Mutations in an antibody Fv directed at a DUF1905 domain-containing protein

The target was a DUF1905 domain-containing protein from Actinomycetes, with the sequence: MSSQEFEFTAEVWQAPAGTWHFVALPEPVADEIADRHPRSGPGFGAVPVTVTVGGTTWSTSLFPDKARGTYVLPMKKPVLRAEGLEAGDRAGVRLRTGR

The starting Fv, with its heavy chain (HC) and light chain (LC) each numbered sequentially, was: VH: EVQLVESGGGLVQPGGSLRLSCAASGFTLSKSYMNWVRQAPGKGLEWVGEIESKTFRGTTHYAESVKGRFTISRDDSKNSLYLQMNSLKTEDTAVYYCAREGSDTSPSSSYEYGMDPWGQGTTVTVSS VL: DIVMTQTPLSLSVTPGQPASISCKSSQSLLGPFRFHFFNWVLQKPGQSPQRLIYEASNRDSGVPDRFSGSGSGTDFTLKISRVEAEDVGVYYCMQGFGPSTFGQGTKLEIK

Backbone model:
């Protein structure tokens, strides 16, 4: 089973009226992931990923987001706290699709 | 400034065809989901369809009332959205709006969700 | 399709008095991460629709603080604390959870 790894920097932003934070995937990264993970039908087309930011690694999913026209990666509060990140900061992200 | 301008509306007979255009300025249209919404005279808003961003291969979705008759497309070189309407019916008479789904005006800005902006609309009249 | 049901369909309000509009969806609009895929849209006479409230409770830029949105899941409410003449128009709720759909609209008039 092959996996793909990606590295990028993206700005952390906070959802309105919520506690969740996200990064949006840059177009080159999102394009390649979308090519390898075609969606069928309407609804959520989440892509399972393993993510590393700084010293923290965790599992989550990428979600297609029509407000931004790309995938968004949820950033859990414990990860932000551990890495000293807040909305407006840029995070160095390494993510892996597949296993 | 972000702007959407619809054009191509007019009078057409039942069974006829018409192509609407939506010219975008102030943003790259292919990076956004785009919508067509219509409003029949004296009636409410009705979603017609959407085209997904280029990242998601411009996949289109349609309201059941227009599926098979209407086609949404995009021309990236002209930063323009189109609605091809075939086999028109009198119930297709409406003002047609294009609308952008969401916006990202800044990397550090707040997340705004929903249709914004809307164009001024173009009127389609289907009458014999 | 997700059905959006507004009540009332028409309001006639004395200036300075409050107004309240209800919208119910046929299924929950709560997405992952507690996003509500729910907006309020205002269409003033002779104008294009414009977003008023996004994600159930967030006022768009330039919207007066007399407007407030609330609710979650399937039940949503728009309130105007003191109606003014400029508030006349048709208010639509809409969902973006699936293929977008709109409520029937609520026409607000000054009595």
């Amino acid at each position: 089973m092959s996996s793909q790894e990606f590295e990028f920097t993206a700005e952390v932003w906070q959802a309105p009226a919520g506690t969740w934070h996200f990064v949006a995937l840059p177009e080159p990264v999102a394009d390649e992931i979308a090519d390898r993970h075609p969606r069928s039908g309407p609804g959520f087309g989440a892509v399972p990923v393993t993510v590393t930011v700084g010293g923290t690694t965790w599992s989550t999913s990428l979600f297609p987001d029509k407000a931004r026209g790309t995938y968004v990666l949820p950033m859990k509060k414990p990860v932000l706290r551990a890495e000293g990140l807040e909305a407006g900061d840029r995070a160095g992200v390494r993510l892996r699709t597949g296993r | 400034e972000v702007q959407l301008v619809e054009s191509g509306g007019g009078l057409v007979q039942p069974g006829g065809s018409l192509r609407l255009s939506c010219a975008a300025s102030g943003f790259t249209l292919s990076k956004s989901y785009m919508n067509w919404v219509r409003q029949a005279p004296g009636k409410g808003l009705e979603w017609v369809g959407e085209i997904e961003s280029k990242t998601f291969r411009g996949t289109t979705h349609y309201a059941e009332s227009v599926k098979g008759r209407f086609t949404i497309s995009r021309d990236d070189s002209k930063n323009s959205l189109y609605l091809q309407m075939n086999s028109l019916k009198t119930e297709d008479t409406a003002v047609y709006y294009c609308a952008r789904e969401g916006s990202d005006t800044s990397p550090s800005s707040s997340y705004e969700y929903g249709m914004d902006p809307w164009g001024q609309g173009t009127t389609v009249t289907v009458s014999s | 399709d997700i059905v959006m049901t507004q009540t009332p369909l028409s309001l006639s309000v004395t200036p300075g008095q409050p107004a309240s509009i209800s919208c119910k969806s046929s299924q929950s609009l709560l997405g992952p991460f507690r996003f509500h895929f729910f907006n309020w849209v205002l269409q003033k006479p002779g104008q294009s629709p414009q977003r008023l409230i996004y994600e159930a409770s967030n006022r768009d830029s330039g919207v007066p603080d007399r407007f407030s949105g609330s609710g979650s899941g399937t039940d949503f409410t728009l309130k105007i604390s003191r109606v003014e003449a400029e508030d006349v128009g048709v208010y639509y709720c809409m969902q973006g959870f699936g293929p977008s759909t709109f409520g029937q609209g609520t026409k607000l008039e000054i009595k």

All structures and changes in binding described here came from computation, and none was measured.

1. The binder was changed by HC S109G, with no net effect on predicted binding. This CDR-H3 serine had only grazed target Glu11 and Arg68, and glycine retained a marginal contact with Arg68. HC Tyr113 also stopped packing against target Lys66. The serine side chain appeared to contribute little, and the starting design remained the incumbent.

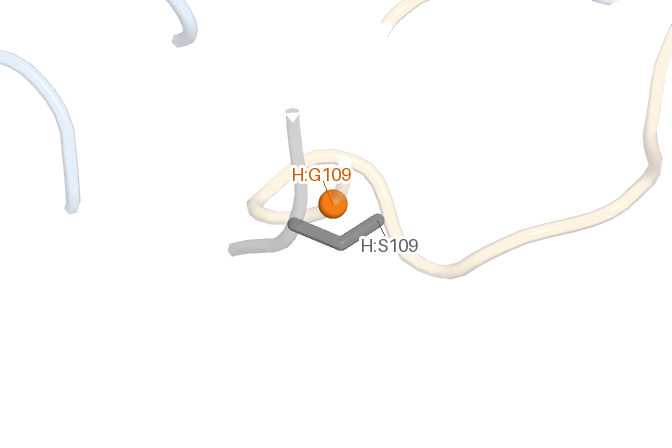
HC S109G is shown with the old residue in gray and the new in orange; target residues, blue in other close-ups, are too distant to be drawn. Throughout, dashed lines are the polar contacts of just the one model drawn; the discussion ignores those that don't recur across predictions.

2. One would expect the variant carrying HC Y33L and HC D104P to bind far more weakly than the incumbent. In CDR-H1, Tyr33 had rested against target Lys66 and Gly69, whereas Asp104 of CDR-H3 had no stable contact. The variant could not be placed reliably on the target. Loss of the aromatic surface or a proline constraint on the loop might have been responsible, but the two were not separated.

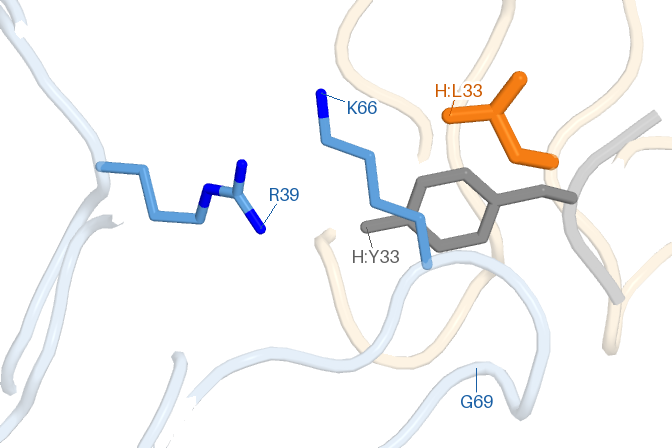
HC Y33L is shown with target Arg39, Lys66 and Gly69.

3. With HC G102L and HC D104E, predicted binding deteriorated sharply. Within CDR-H3, Gly102 had lightly touched target Ala67 and Asp104 had no persistent partner; no credible complex was obtained after mutation. Leucine may have crowded the interface or disfavored a backbone shape accessible to glycine. However, this trial and the previous one both removed HC Asp104, so a role for it in supporting the loop was also possible.

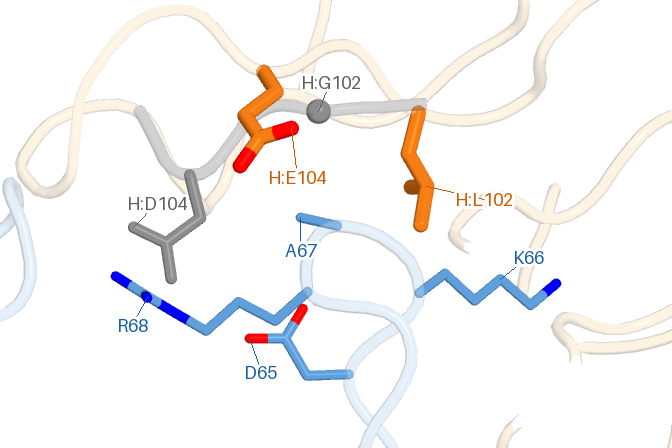
HC G102L and HC D104E are shown with target Asp65, Lys66, Ala67 and Arg68.

4. The computed affinity of the variant with HC S108G and LC G96S was maintained. In CDR-H3, the faint contact between Ser108 and target Glu11 disappeared. Position 96 of CDR-L3 kept its hydrogen bond to target Lys66, plausibly because that bond used the backbone. LC Gly98 gained a backbone hydrogen bond to the same lysine, while HC Tyr113 lost its packing there. Neither mutation was kept.

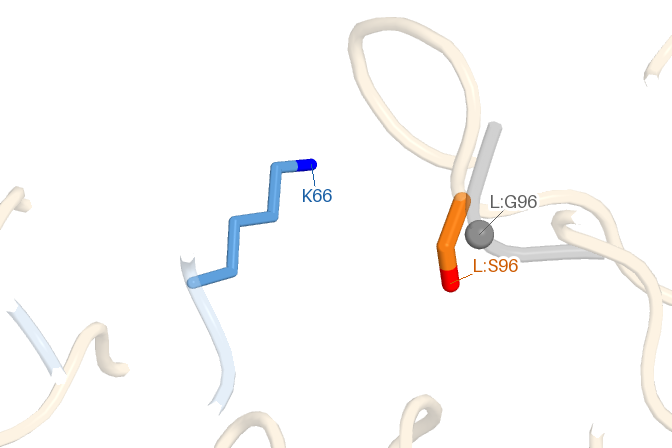
LC G96S is shown beside target Lys66.

5. Upon LC P32Y and LC F33I, the complex was predicted to form about as readily as before. In CDR-L1, Tyr32 preserved the proline's contacts with target Phe44 and Phe63, added Phe22 and Val72, and hydrogen-bonded to Asp65. The smaller LC Ile33 held target Trp20 and Phe22 but no longer reached Phe63 or Pro74. Gains and losses across this aromatic patch may have cancelled, and the incumbent stood.

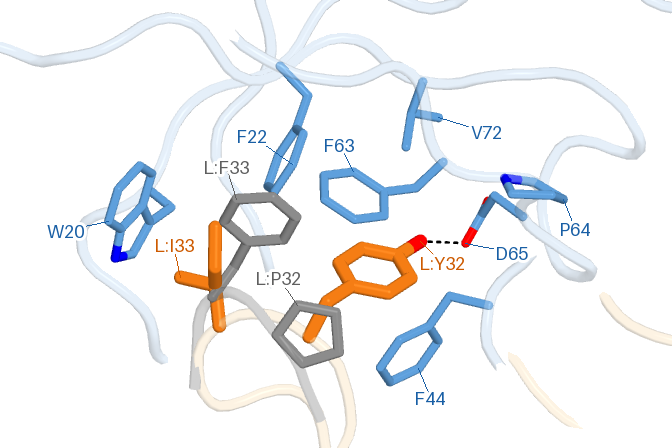
LC P32Y and LC F33I are shown with target residues including Trp20, Phe22, Phe44 and Phe63.

6. The outcome of HC F56L was no real change in modelled binding. Like phenylalanine, leucine at this CDR-H2 position lay against target Pro64, Thr70 and Tyr71, and it also met Gly69. Nearby, HC Thr55 gained contact with target Thr70, and HC Arg57 with target Ala34 and Asp35. An aliphatic side chain thus seemed sufficient, although the added contacts brought no advantage and the mutation was not retained.

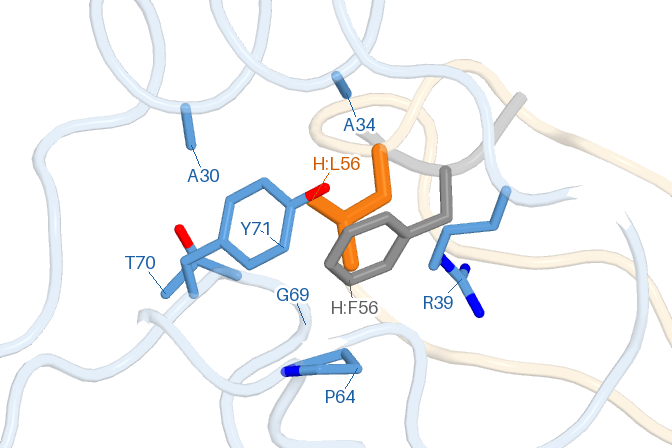
HC F56L is shown with target residues including Pro64, Gly69, Thr70 and Tyr71.

7. The binder was changed by HC T55L and HC F56H, and a severe impairment was predicted. In CDR-H2, Thr55 had packed against target Ala30 and hydrogen-bonded to Asp31, while Phe56 had covered target Pro64, Thr70 and Tyr71. No dependable binding arrangement emerged for the variant. Leucine lacks the threonine hydroxyl and histidine is more polar than phenylalanine, so either mutation could have done the damage.

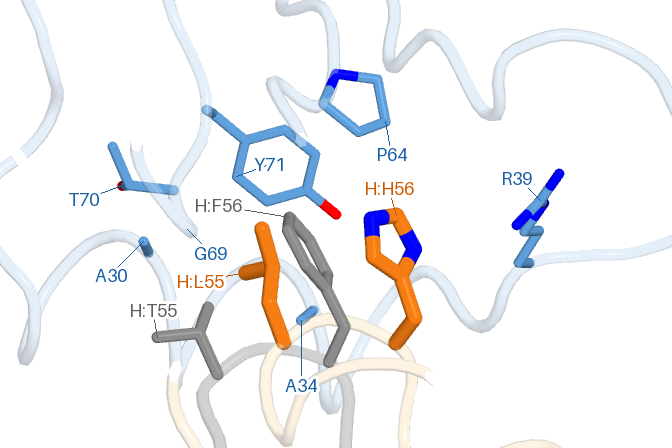
HC T55L and HC F56H are shown with target residues including Ala30, Pro64, Thr70 and Tyr71.

8. One would expect the variant with HC M115L and LC G31N to bind about as tightly as the incumbent. Neither methionine nor leucine at position 115 of CDR-H3 engaged the target consistently. In CDR-L1, Asn31 reached target Phe44, where glycine had made no lasting contact. A small polar side chain against an aromatic ring probably offered little, and the pair was set aside.

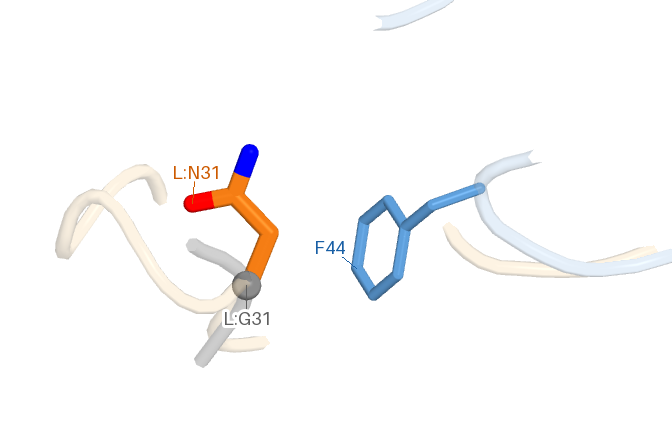
LC G31N is shown beside target Phe44.

9. With HC T55F, computed binding deteriorated greatly. The threonine had contacted target Ala30 and Asp31, and without it the Fv found no well-defined position on the target. A phenyl ring cannot replace the hydrogen bond to the aspartate and was probably too bulky to sit against this helix. Together with trial 7, the result suggested a need for a small, polar residue here.

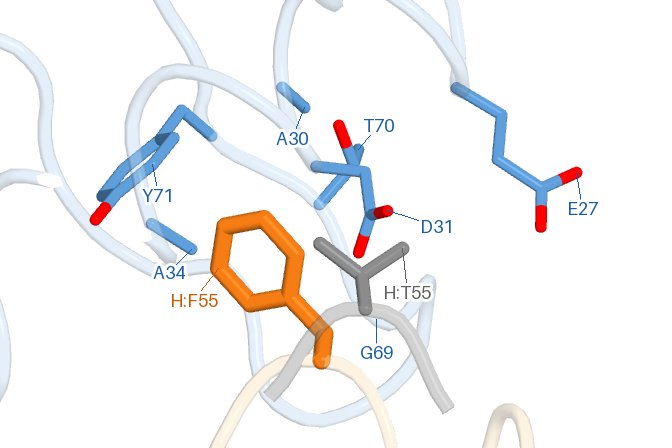
HC T55F is shown with target residues including Glu27, Ala30, Asp31 and Ala34.

10. The predicted affinity of the HC S53Y variant decreased steeply. Ser53 of CDR-H2 had sat against target Gly69 and hydrogen-bonded to its backbone. Such a close approach to the main chain presumably left no room for tyrosine, although the mutant complex was too uncertain to confirm a clash. The starting design was still the incumbent.

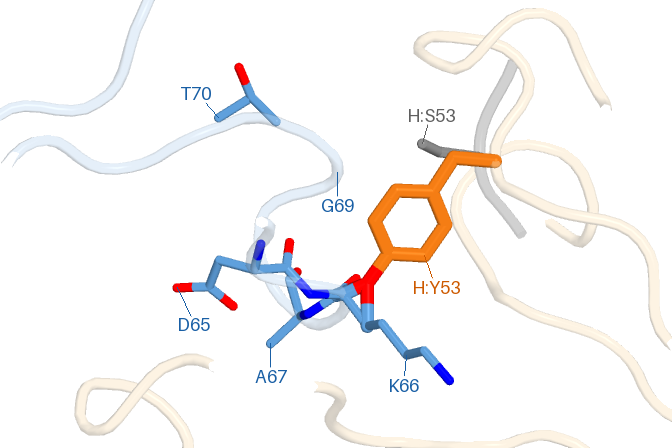
HC S53Y is shown with target Asp65, Lys66, Ala67, Gly69 and Thr70.

11. Upon HC K31R, the complex was predicted to form more readily. Lys31 of CDR-H1 had made a salt bridge with target Glu27; arginine kept it, packed against that glutamate and also bridged to target Asp31. Its broad guanidinium group seemed better suited to spanning acidic residues on successive turns of the helix. Elsewhere, HC His61 gained contact with target Pro42, while LC Pro32 and LC Phe97 lost target Phe44. This variant became the incumbent.

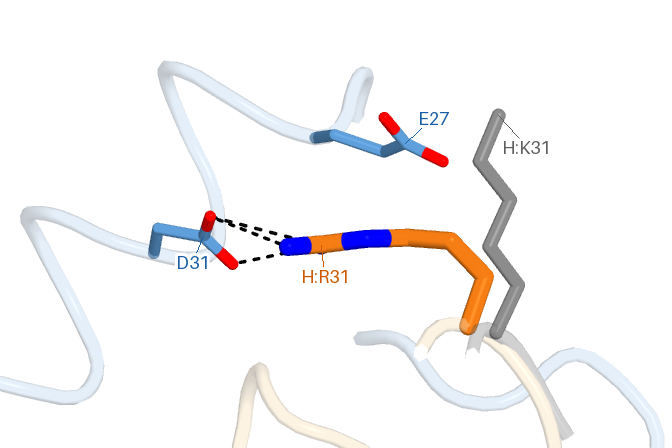
HC K31R is shown with target Glu27 and Asp31.

12. The outcome of HC S103L was a loss of predicted binding. Ser103 of CDR-H3 had packed against target Ala67 and Arg68 and shared a main-chain hydrogen bond with Ala67, whereas leucine merely brushed that alanine. The backbone hydrogen bond from HC Ser110 to target Arg68 also vanished, as did the contact of HC His61 with target Pro42. The larger side chain probably displaced the loop, and serine was retained.

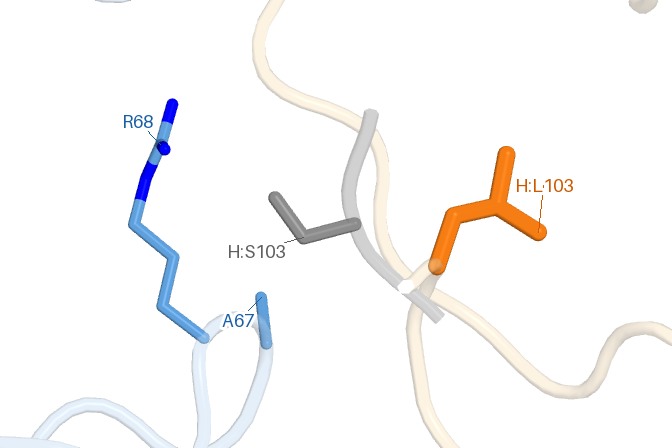
HC S103L is shown with target Ala67 and Arg68.

13. The binder was changed by HC R57K and HC T105P, and enhanced binding was predicted. In CDR-H2, Lys57 preserved the arginine's salt bridge with target Asp35 and additionally packed against it. In CDR-H3, Pro105 gave up the threonine's glancing contact with target Arg68, while HC Tyr111 gained packing there. A better fit of the lysine or a stiffer loop could have accounted for the gain, but neither was tested alone. Both mutations joined HC K31R in the incumbent.

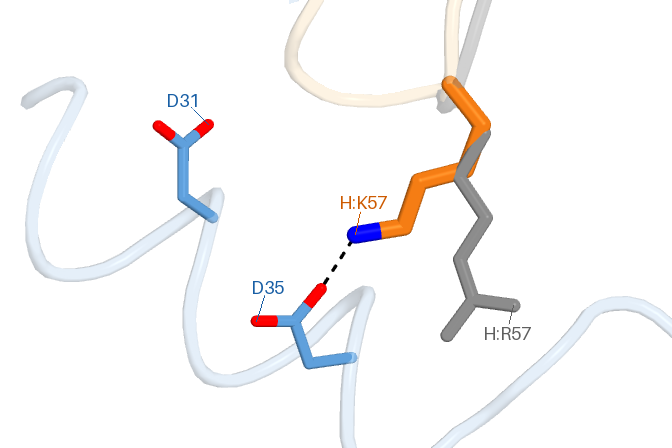
HC R57K is shown with target Asp31 and Asp35.

14. One would expect the variant with LC P32Q and LC P99L to bind more tightly than the incumbent. By this stage, neither proline held a consistent target contact. Gln32 of CDR-L1 now lay against target Phe63, Leu99 of CDR-L3 met target Pro42, and HC Phe56 gained contact with target Arg39. The longer side chains may have reached surface that the prolines could not, or their freer backbones may have let the loops settle. The pair was carried forward, with the individual contributions unresolved.

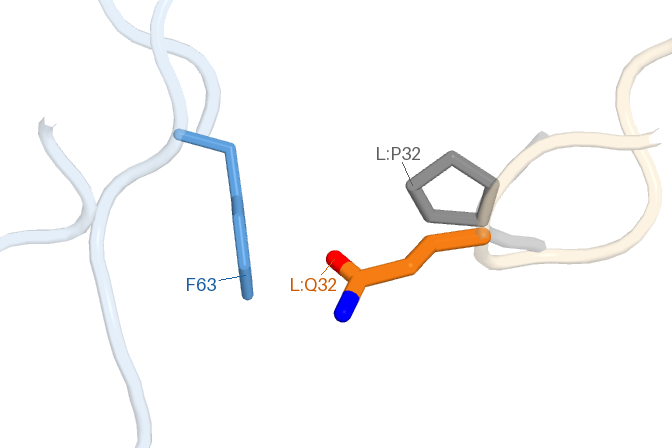
LC P32Q is shown beside target Phe63.

15. With HC S108R and HC S110G, modelled binding held steady. In CDR-H3, Ser108 had skimmed target Glu11, Trp13 and Arg68, and arginine found no stable partner. HC Gly110 made a backbone hydrogen bond to target Arg68, which serine had only grazed in the incumbent, and HC Pro107 packed against target Glu11. This stretch of loop seemed to exchange peripheral contacts at little cost or benefit, and the incumbent was unchanged.

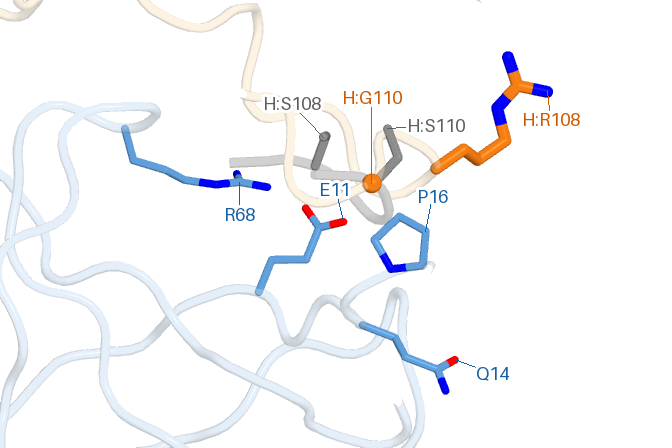
HC S108R and HC S110G are shown with target Glu11, Gln14, Pro16 and Arg68.

16. The computed affinity of the variant with HC P107S and HC Y111W was maintained. Ser107 in CDR-H3 lost the proline's slight contact with target Glu11. HC Trp111 retained the tyrosine's packing against target Trp13, Pro16 and Asp65 and its hydrogen bond to Asp65, but traded Ala67 and Arg68 for Ala15 and Phe22. Packing also lapsed between HC Phe56 and target Arg39, and between LC Glu55 and target Ala17. Either aromatic hydrogen-bond donor appeared acceptable, and neither mutation was adopted.

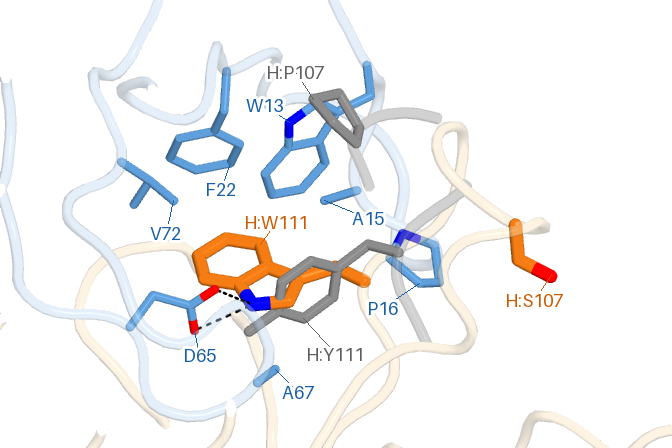
HC P107S and HC Y111W are shown with target residues including Trp13, Ala15, Pro16, Phe22 and Asp65.

The best design was that of trial 14, combining HC K31R, R57K and T105P with LC P32Q and P99L. It was predicted to bind far better than the starting Fv, although its interface was modelled with only moderate confidence. Its sequence was: VH: EVQLVESGGGLVQPGGSLRLSCAASGFTLSRSYMNWVRQAPGKGLEWVGEIESKTFKGTTHYAESVKGRFTISRDDSKNSLYLQMNSLKTEDTAVYYCAREGSDPSPSSSYEYGMDPWGQGTTVTVSS VL: DIVMTQTPLSLSVTPGQPASISCKSSQSLLGQFRFHFFNWVLQKPGQSPQRLIYEASNRDSGVPDRFSGSGSGTDFTLKISRVEAEDVGVYYCMQGFGLSTFGQGTKLEIK

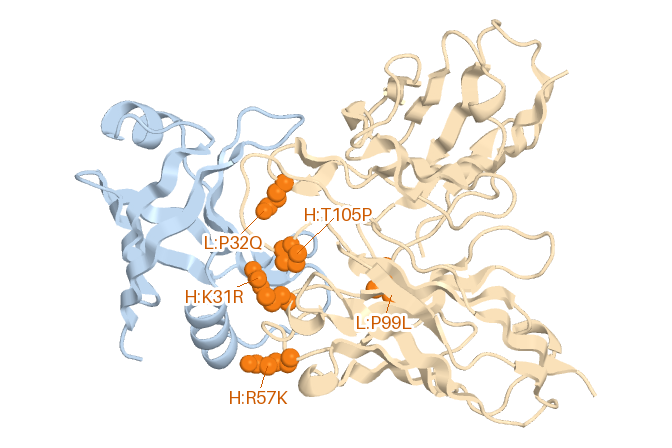
The final complex is shown with the target in pale blue, the binder in pale orange and the side chains that differ from the start as orange spheres.

Overall, the predictions favored basic residues facing the target's acidic helix, with arginine at HC 31 near Glu27 and lysine at HC 57 against Asp35. The salt bridges of HC Arg31 were less certain, since the final model showed only its packing against target Glu27. HC Glu52 supplied the opposite charge for target Arg39. Small hydroxyl-bearing residues were preferred at HC Ser53, Thr55 and Ser103, which approached target Gly69, Asp31 and Ala67, respectively.

Around the target segment from Pro64 to Tyr71, the models favored a hydrophobic residue at HC 56, either phenylalanine or leucine, and an aromatic hydrogen-bond donor at HC 111. HC Tyr33, HC Glu101 and the backbone of LC 96 held target Lys66. LC Phe33 and Phe35 covered the aromatic patch around target Phe22, while LC Gln32 and Leu99, favored as a pair, reached target Phe63 and Pro42. Mutations tried at HC 107 to 110 offered no evident gain. The predictions argued most directly against bulky residues at HC 53, 55 and 103 and, on the evidence of paired mutations only, against disturbing HC Tyr33, Gly102 or Asp104.